Interviewer: The target is an AsnC family transcriptional regulator from a Lentisphaeria bacterium.

Target sequence: MVNAFILINIEGKDVREIATRLLEVEGVTEVYPIAGEYDILAVVRVADNPTLANIIVDEIIHKPGVRHTKTLFALDSYAKVDLEEVYRL

Starting antibody Fv: VH: QVQLQESGPGLVAPSQSLSITCTVSGFPHDEYLDNWVRQPPGKGLEWLGMIFFLDNETYNSALKSRLSISKDNSKSQVFLKMNSLHTDDTARYYCARLEFSNEEYWGQGTTVTVSS VL: DIVLTQSPASLSASVGETVTITCRASGNIGSYLAWYQQKQGKSPQLLVYYASYLADGVPSRFSGSGSGTQYSLKINSLQPDDFGSYYCQHRTASTYTFGGGTKLEIK

Folding the sequences together gives this model.
């Protein structure tokens, strides 16, 4: 399982609408409006890197209001629950 | 400012291979995708394939068996290779970069003529 | 594979007219459709992304619309600089395939 955290800057003020649309994307498991340098954090959990790339280029960067993205790749995960069982890839 | 420039062979014989280099200059972003697009004389645009900053590639399914896209990050270069050329492969070849700062850059294109 | 069918293949119009170009996809592309303009001898330039959003610097007389499998580009009050070729492009399934193009010529 590949986990990635995509930091997103948006144009405009409709953070809720953009967050809702992002959450509709298969593989996006969580979306957080955030404070700071970026506006939204999207969490993507998928089977492999090619699937992650396809989601980014097909579903994220072209959404209206998305101006800039930065991808942080999780090298590992430490969790109180089994993430693979919870999100079922 | 980011600029793209294609460099290719000009004239190539049928059945041989085509290699084109796209050189990226300026201050490019580290997250992007690069497309290869061609345009035969008097015809429309044909997407050939792309390579992501994650190193995976996708190709036009009709041409996939003859195409290879690769990159060399240390030289800021992206490469297109096409095997088994036909005269129908005569076209202007473009590289284009979509940076994930939502900016898109195109090269001027390079003309490749496939003729005996 | 998604195939885009553009119509018309060519169109003649006068300055000041309004024209509409259509693009039909062989399957649902979720509004992930772009429109490009290409002037003679130049590289393509992005006009519209996500079916209806104008790229930076594109005049408001251009507008895109559509969803699912049917999309249109409308150009109001044609200017001399608008003559050239127009292409739709889908951006789905990790492919960026173009339609066949529409040549817009001055009448």
């Amino acid at each position: 399982m590949v986990n990635a955290f995509i930091l997103i800057n948006i144009e405009g003020k409709d953070v809720r609408e953009i967050a809702t649309r992002l959450l509709e994307v298969e593989g996006v498991t969580e979306v957080y409006p955030i404070a700071g340098e970026y506006d939204i954090l999207a969490v993507v959990r998928v089977a492999d890197n090619p699937t992650l790339a396809n989601i980014i280029v097909d579903e994220i960067i072209h959404k209206p209001g998305v101006r800039h993205t930065k991808t942080l790749f999780a090298l590992d995960s430490y969790a109180k629950v089994d993430l693979e069982e919870v999100y079922r890839l | 400012q980011v600029q793209l420039q294609e460099s290719g062979p000009g004239l190539v014989a049928p059945s041989q291979s085509l290699s084109i280099t796209c050189t990226v200059s300026g201050f490019p972003h580290d997250e992007y995708l690069d497309n290869w697009v061609r345009q035969p004389p008097g015809k429309g645009l044909e997407w050939l394939g792309m390579i992501f900053f994650l190193d995976n590639e996708t190709y036009n399914s009709a041409l996939k068996s003859r195409l290879s896209i690769s990159k060399d990050n240390s030289k800021s270069q992206v490469f297109l290779k096409m095997n088994s050329l036909h005269t129908d492969d005569t076209a202007r070849y473009y590289c284009a970069r979509l940076e994930f700062s939502n900016e898109e850059y195109w090269g001027q294109g390079t003309t490749v003529t496939v003729s005996s | 594979d998604i195939v885009l069918t553009q119509s018309p293949a060519s169109l003649s119009a006068s300055v000041g007219e309004t024209v509409t170009i259509t693009c039909r996809a062989s399957g649902n592309i979720g509004s992930y459709l772009a429109w490009y303009q290409q002037k003679q001898g130049k590289s393509p330039q992005l006009l519209v992304y996500y079916a209806s959003y104008l790229a930076d610097g594109v005049p408001s007389r251009f507008s895109g619309s559509g969803s699912g499998t049917q999309y249109s580009l409308k150009i109001n009050s044609l200017q001399p600089d608008d003559f050239g070729s127009y292409y739709c492009q889908h951006r789905t399934a990790s492919t960026y395939t173009f339609g066949g193009g529409t040549k817009l010529e001055i009448k």

Designer: All structures and binding changes here are computed predictions, not measurements.

Interviewer: Numbering each chain sequentially, with H: and L: for heavy and light and no prefix for the target, what about H:Glu31 to Asp with L:Tyr32 to Lys?

Designer: H:Glu31 salt-bridges Lys70 and hydrogen-bonds Thr71, while L:Tyr32 lies against Asp58, Glu59 and His62. The candidate is predicted to bind worse, with no reliable placement, so the starting design remains the template. Shorter reach or the missing ring could be responsible.

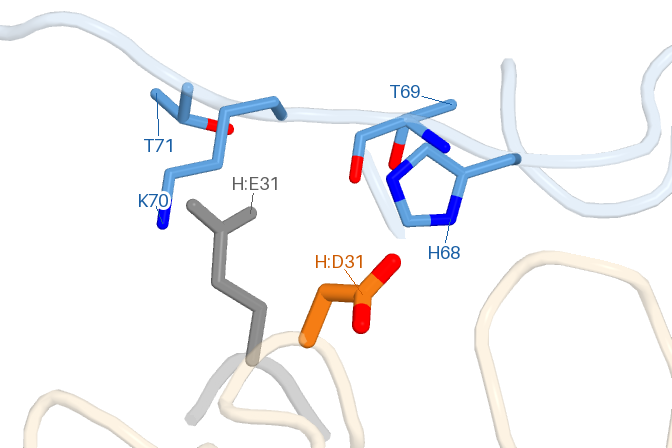
H:Glu31 to Asp near Lys70 and Thr71, overlaid on the template's pose, with the old side chain gray, the new orange and target residues blue. Dashes in these pictures mark polar contacts in a single prediction; the discussion ignores those that don't recur across predictions.

Interviewer: And L:Tyr50 to Phe?

Designer: This CDR-L2 ring rests on Pro64. The modelled interface improves, and the candidate becomes the template. Phe keeps that contact, suggesting the proline needs no hydroxyl beside it. The contacts don't explain the gain, though, and H:Asn102 loses a backbone hydrogen bond to Arg67.

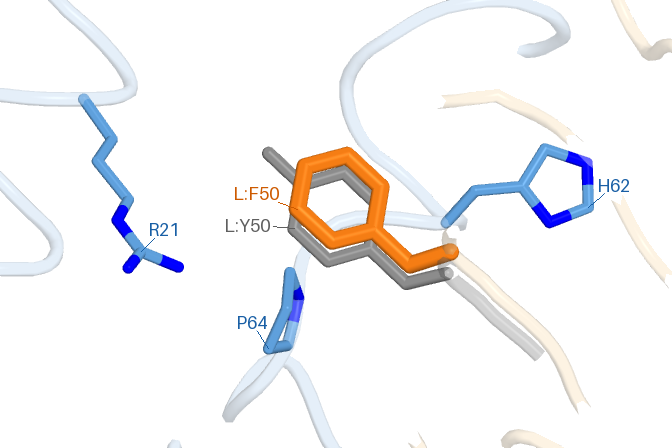
L:Tyr50 to Phe, with His62 and Pro64.

Interviewer: What of H:Asp30 to Asn with H:Leu33 to Ile?

Designer: In CDR-H1, H:Asp30 pairs with Lys70 and H:Leu33 touches Val57. This is a much poorer predicted binder, lacking a dependable pose. Removing the charge or moving the side-chain branch could each hurt.

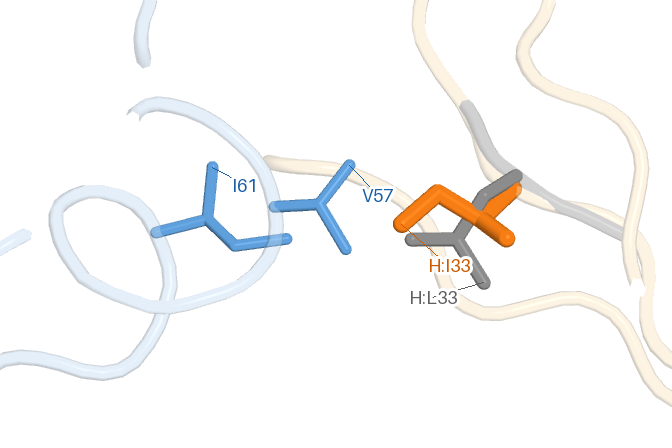
H:Leu33 to Ile near Val57 and Ile61, overlaid on the template's pose.

Interviewer: H:Phe52 to His with H:Asn56 to Gly?

Designer: Both sit in CDR-H2, where H:Phe52 covers helical Ala53, Ile56 and Val57, and H:Asn56 meets Ala53. The modelled interface deteriorates. His retains only Val57, Gly makes no lasting contact, and H:Phe100 loses its backbone bond to Thr69. Despite new contacts elsewhere, thinner cover of this nonpolar patch is probably the cost.

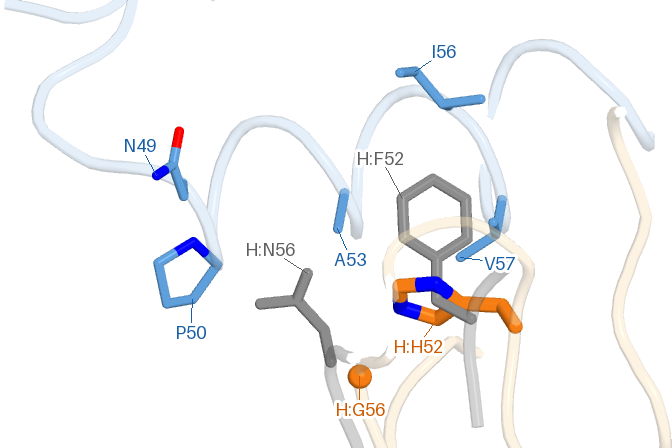
H:Phe52 to His and H:Asn56 to Gly, with Ala53, Ile56 and Val57.

Interviewer: How about H:Ser101 to Pro with L:Tyr32 to Leu?

Designer: H:Ser101 only grazes Arg67 and His68, whereas L:Tyr32 hydrogen-bonds Glu59 and Lys63 and contacts Asp58 and His62. The pair is predicted to bind far worse, and its position is uncertain. Proline may constrain CDR-H3, and Leu cannot form the tyrosine's side-chain hydrogen bonds.

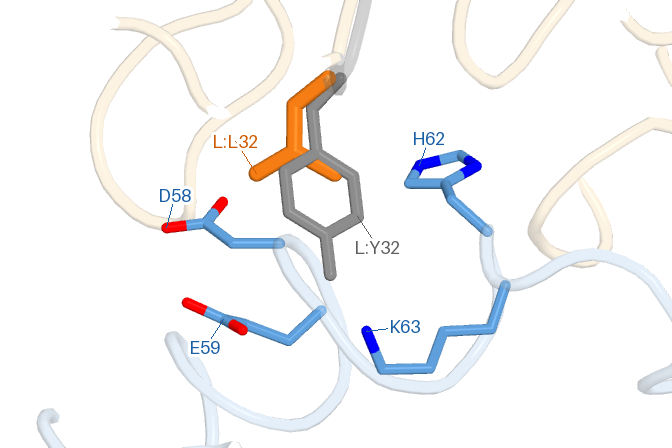
L:Tyr32 to Leu near Asp58, Glu59, His62 and Lys63, overlaid on the template's pose.

Interviewer: L:Arg91 to Glu?

Designer: This CDR-L3 arginine leans on His62 and hydrogen-bonds it. The modelled interface deteriorates sharply, leaving no trustworthy pose. Reversing the charge near acidic Asp58 plausibly causes repulsion.

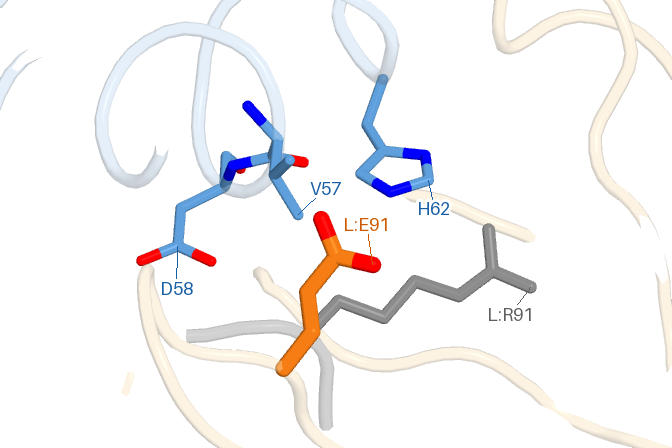
L:Arg91 to Glu near Asp58 and His62, overlaid on the template's pose.

Interviewer: What happens with H:Leu54 to Tyr and H:Phe100 to Tyr?

Designer: H:Leu54 touches Phe73. H:Phe100, in CDR-H3, sits against Ile56 and Ile61, its backbone bonding to His68 and Thr69. The candidate is a far poorer predicted binder and cannot be placed reliably. Extra bulk or a hydroxyl may fit badly at either nonpolar contact.

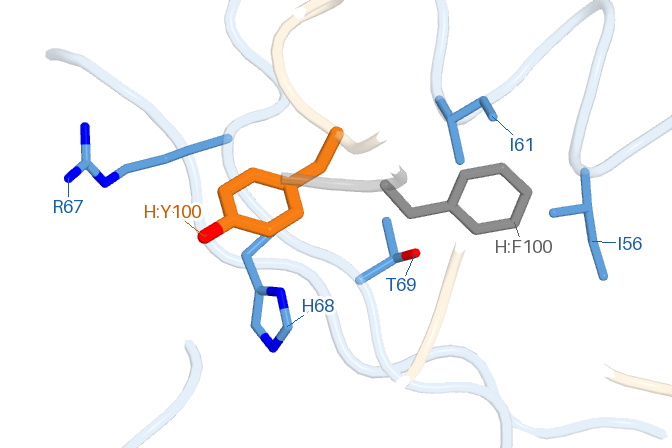
H:Phe100 to Tyr, with Ile56, Ile61, His68 and Thr69.

Interviewer: And H:Asp30 to Glu with H:Phe100 to Leu?

Designer: These alter the Lys70 salt bridge and the ring against Ile56 and Ile61. The result is predicted to bind much worse, with no settled pose. Charge and hydrophobicity are preserved, so geometry may matter, though I can't say at which position.

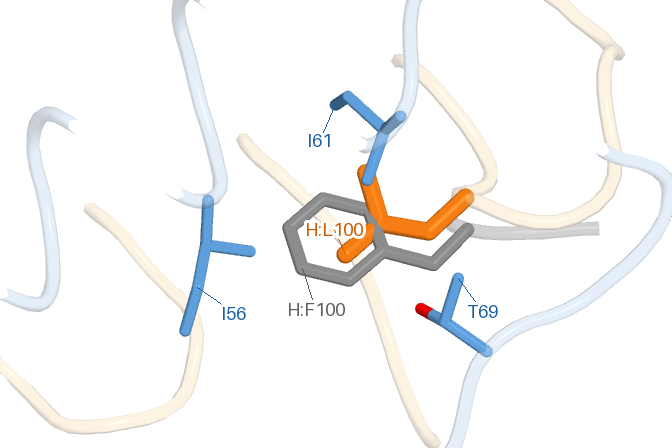
H:Phe100 to Leu near Ile56, Ile61 and Thr69, overlaid on the template's pose.

Interviewer: L:Tyr53 to Gln?

Designer: That is another CDR-L2 ring on Pro64. Its replacement gives a much poorer predicted binder without a credible placement. Aromatic faces stack well on proline, and a flexible amide is probably a weak substitute.

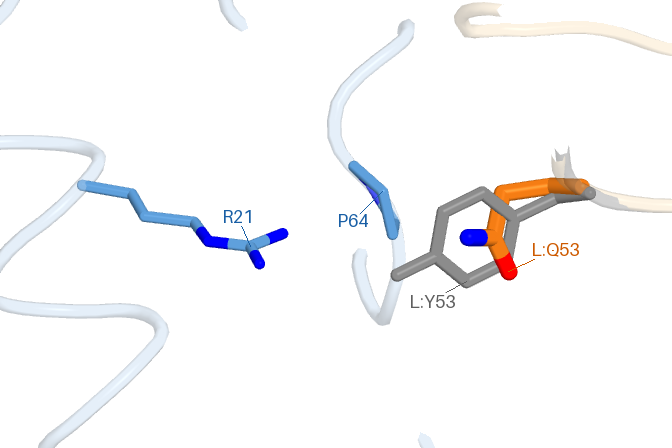
L:Tyr53 to Gln near Pro64, overlaid on the template's pose.

Interviewer: What about H:Asn56 to Tyr with H:Phe100 to Arg?

Designer: H:Asn56 touches Ala53, and H:Phe100 lies on Ile56 and Ile61, with backbone bonds to the adjacent strand. The candidate is predicted to bind far better and becomes the template. The pose shifts: H:Tyr56 spans Pro50 and Ala53, H:Arg100 lies along Arg67, and H:Leu33 and H:Phe52 now reach Ile61. The light chain gives up hydrogen bonds to Asn54, His62 and Lys63. Broader packing on the helical face may outweigh those losses, but neither mutation can be credited alone.

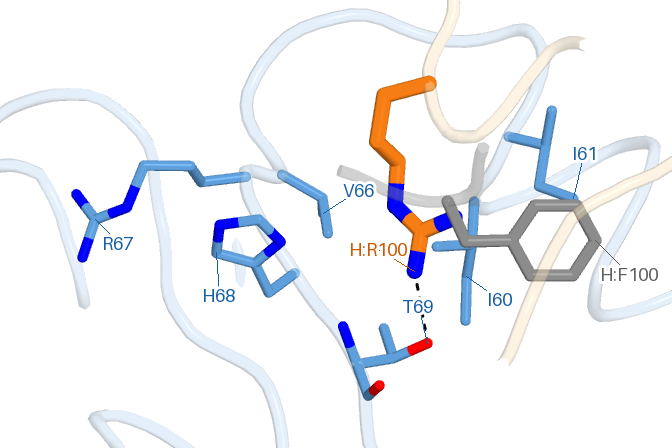
H:Phe100 to Arg, with Ile61, Arg67 and Thr69, the old binder overlaid on the new pose.

Interviewer: H:Leu98 to Val?

Designer: H:Leu98 reaches from CDR-H3 to Ile61. The modelled interface deteriorates badly. Val holds no consistent contact with the target, probably because it is too short.

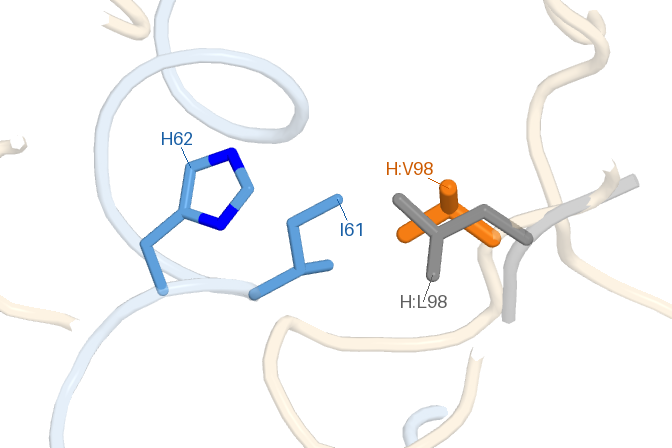
H:Leu98 to Val, with Ile61 and His62.

Interviewer: And H:His29 to Thr?

Designer: H:His29 rests against His68 on the strand. The mutant is a far poorer predicted binder. Thr still touches His68, so local contacts don't explain it. Some contacts appear elsewhere, but H:Leu33 and H:Phe52 leave Ile61 and H:Leu54 leaves Leu52, hinting that the histidine helps seat the heavy chain.

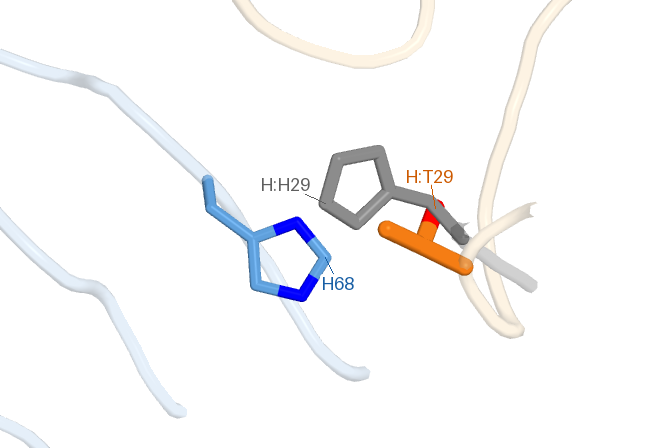
H:His29 to Thr, with His68.

Interviewer: What does L:Tyr32 to Leu do alone?

Designer: In this template the tyrosine contacts Asp58 and His62 and hydrogen-bonds the Asp58 backbone. The candidate is predicted to bind far worse, with no convincing pose. This mutation is therefore enough by itself here, and together with the Lys variant it suggests a need for the ring, the hydroxyl or both.

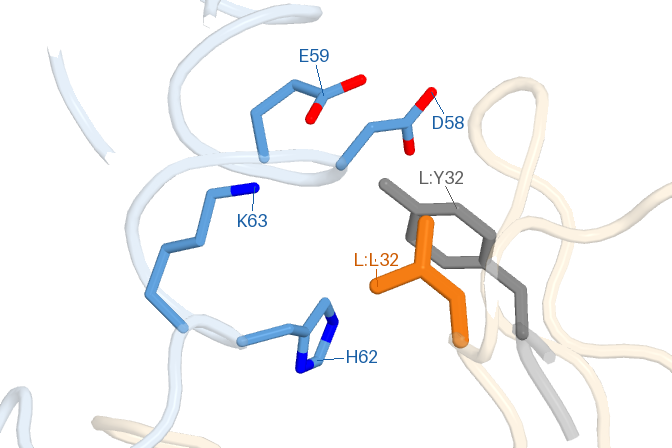
L:Tyr32 to Leu, with Asp58, Glu59, His62 and Lys63.

Interviewer: H:Tyr56 to Phe with L:Tyr49 to Ile?

Designer: H:Tyr56 covers Pro50 and Ala53, and L:Tyr49, in the framework, touches Pro64. The modelled interface deteriorates. Phe keeps Ala53 but loses Pro50, while Ile still meets Pro64. H:Ser101 gains Pro64 but drops its hydrogen bonds to the Ile61 backbone, and H:Leu33 also leaves Ile61. That loosening may explain the result, and either mutation could cause it.

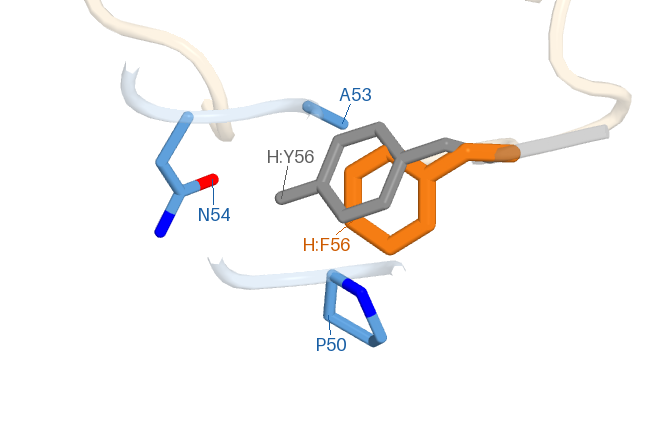
H:Tyr56 to Phe, with Pro50, Ala53 and Asn54.

Interviewer: And H:Leu33 to Val?

Designer: H:Leu33 now bridges Val57 and Ile61. The change makes a much poorer predicted binder. Val only skims both, and H:Phe52, H:Leu54 and H:Tyr56 lose contacts with Ile61, Leu52 and Ala53, respectively. Considering the earlier Ile variant too, branching next to the backbone seems ill-suited here.

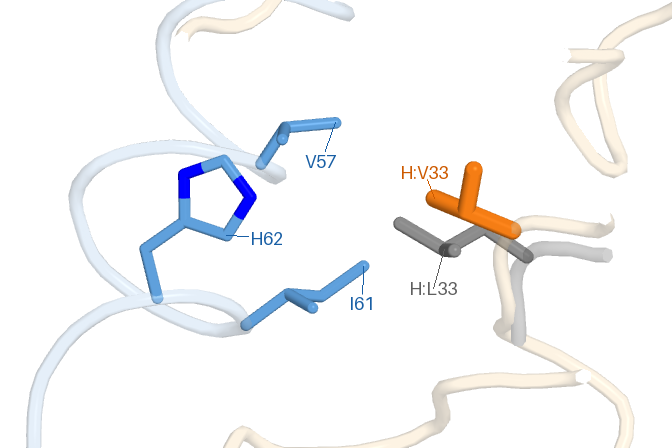
H:Leu33 to Val, with Val57, Ile61 and His62.

Interviewer: Which design is best overall?

Designer: The template carrying L:Tyr50 to Phe, H:Asn56 to Tyr and H:Phe100 to Arg. It is predicted to bind far better than the start, with moderate confidence in its interface.

Its sequence: VH: QVQLQESGPGLVAPSQSLSITCTVSGFPHDEYLDNWVRQPPGKGLEWLGMIFFLDYETYNSALKSRLSISKDNSKSQVFLKMNSLHTDDTARYYCARLERSNEEYWGQGTTVTVSS VL: DIVLTQSPASLSASVGETVTITCRASGNIGSYLAWYQQKQGKSPQLLVYFASYLADGVPSRFSGSGSGTQYSLKINSLQPDDFGSYYCQHRTASTYTFGGGTKLEIK

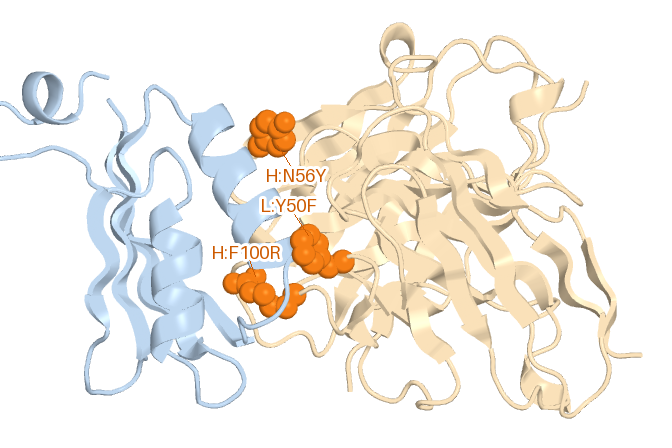
The final complex, with the target pale blue, the binder pale orange and side chains differing from the start as orange spheres.

Interviewer: What does this target want from a binder?

Designer: The predictions favor nonpolar cover of the helical face from Pro50 to Ile61: leucines at H:33 and H:98, an aromatic at H:52, and Tyr at H:56 combined with Arg at H:100. Around Asp58 and His62 they favor L:Tyr32 and L:Arg91. Pro64 suits aromatics, particularly L:Phe50 and L:Tyr53. Along the strand, they favor H:His29 against His68, with H:Glu31 hydrogen-bonding Thr69 and Thr71.

They disfavor shortening those leucines, an acid at L:91, and non-aromatic replacements at L:32 or L:53. Even conservative swaps can carry a large predicted cost, so reach and shape appear to matter as much as chemical class.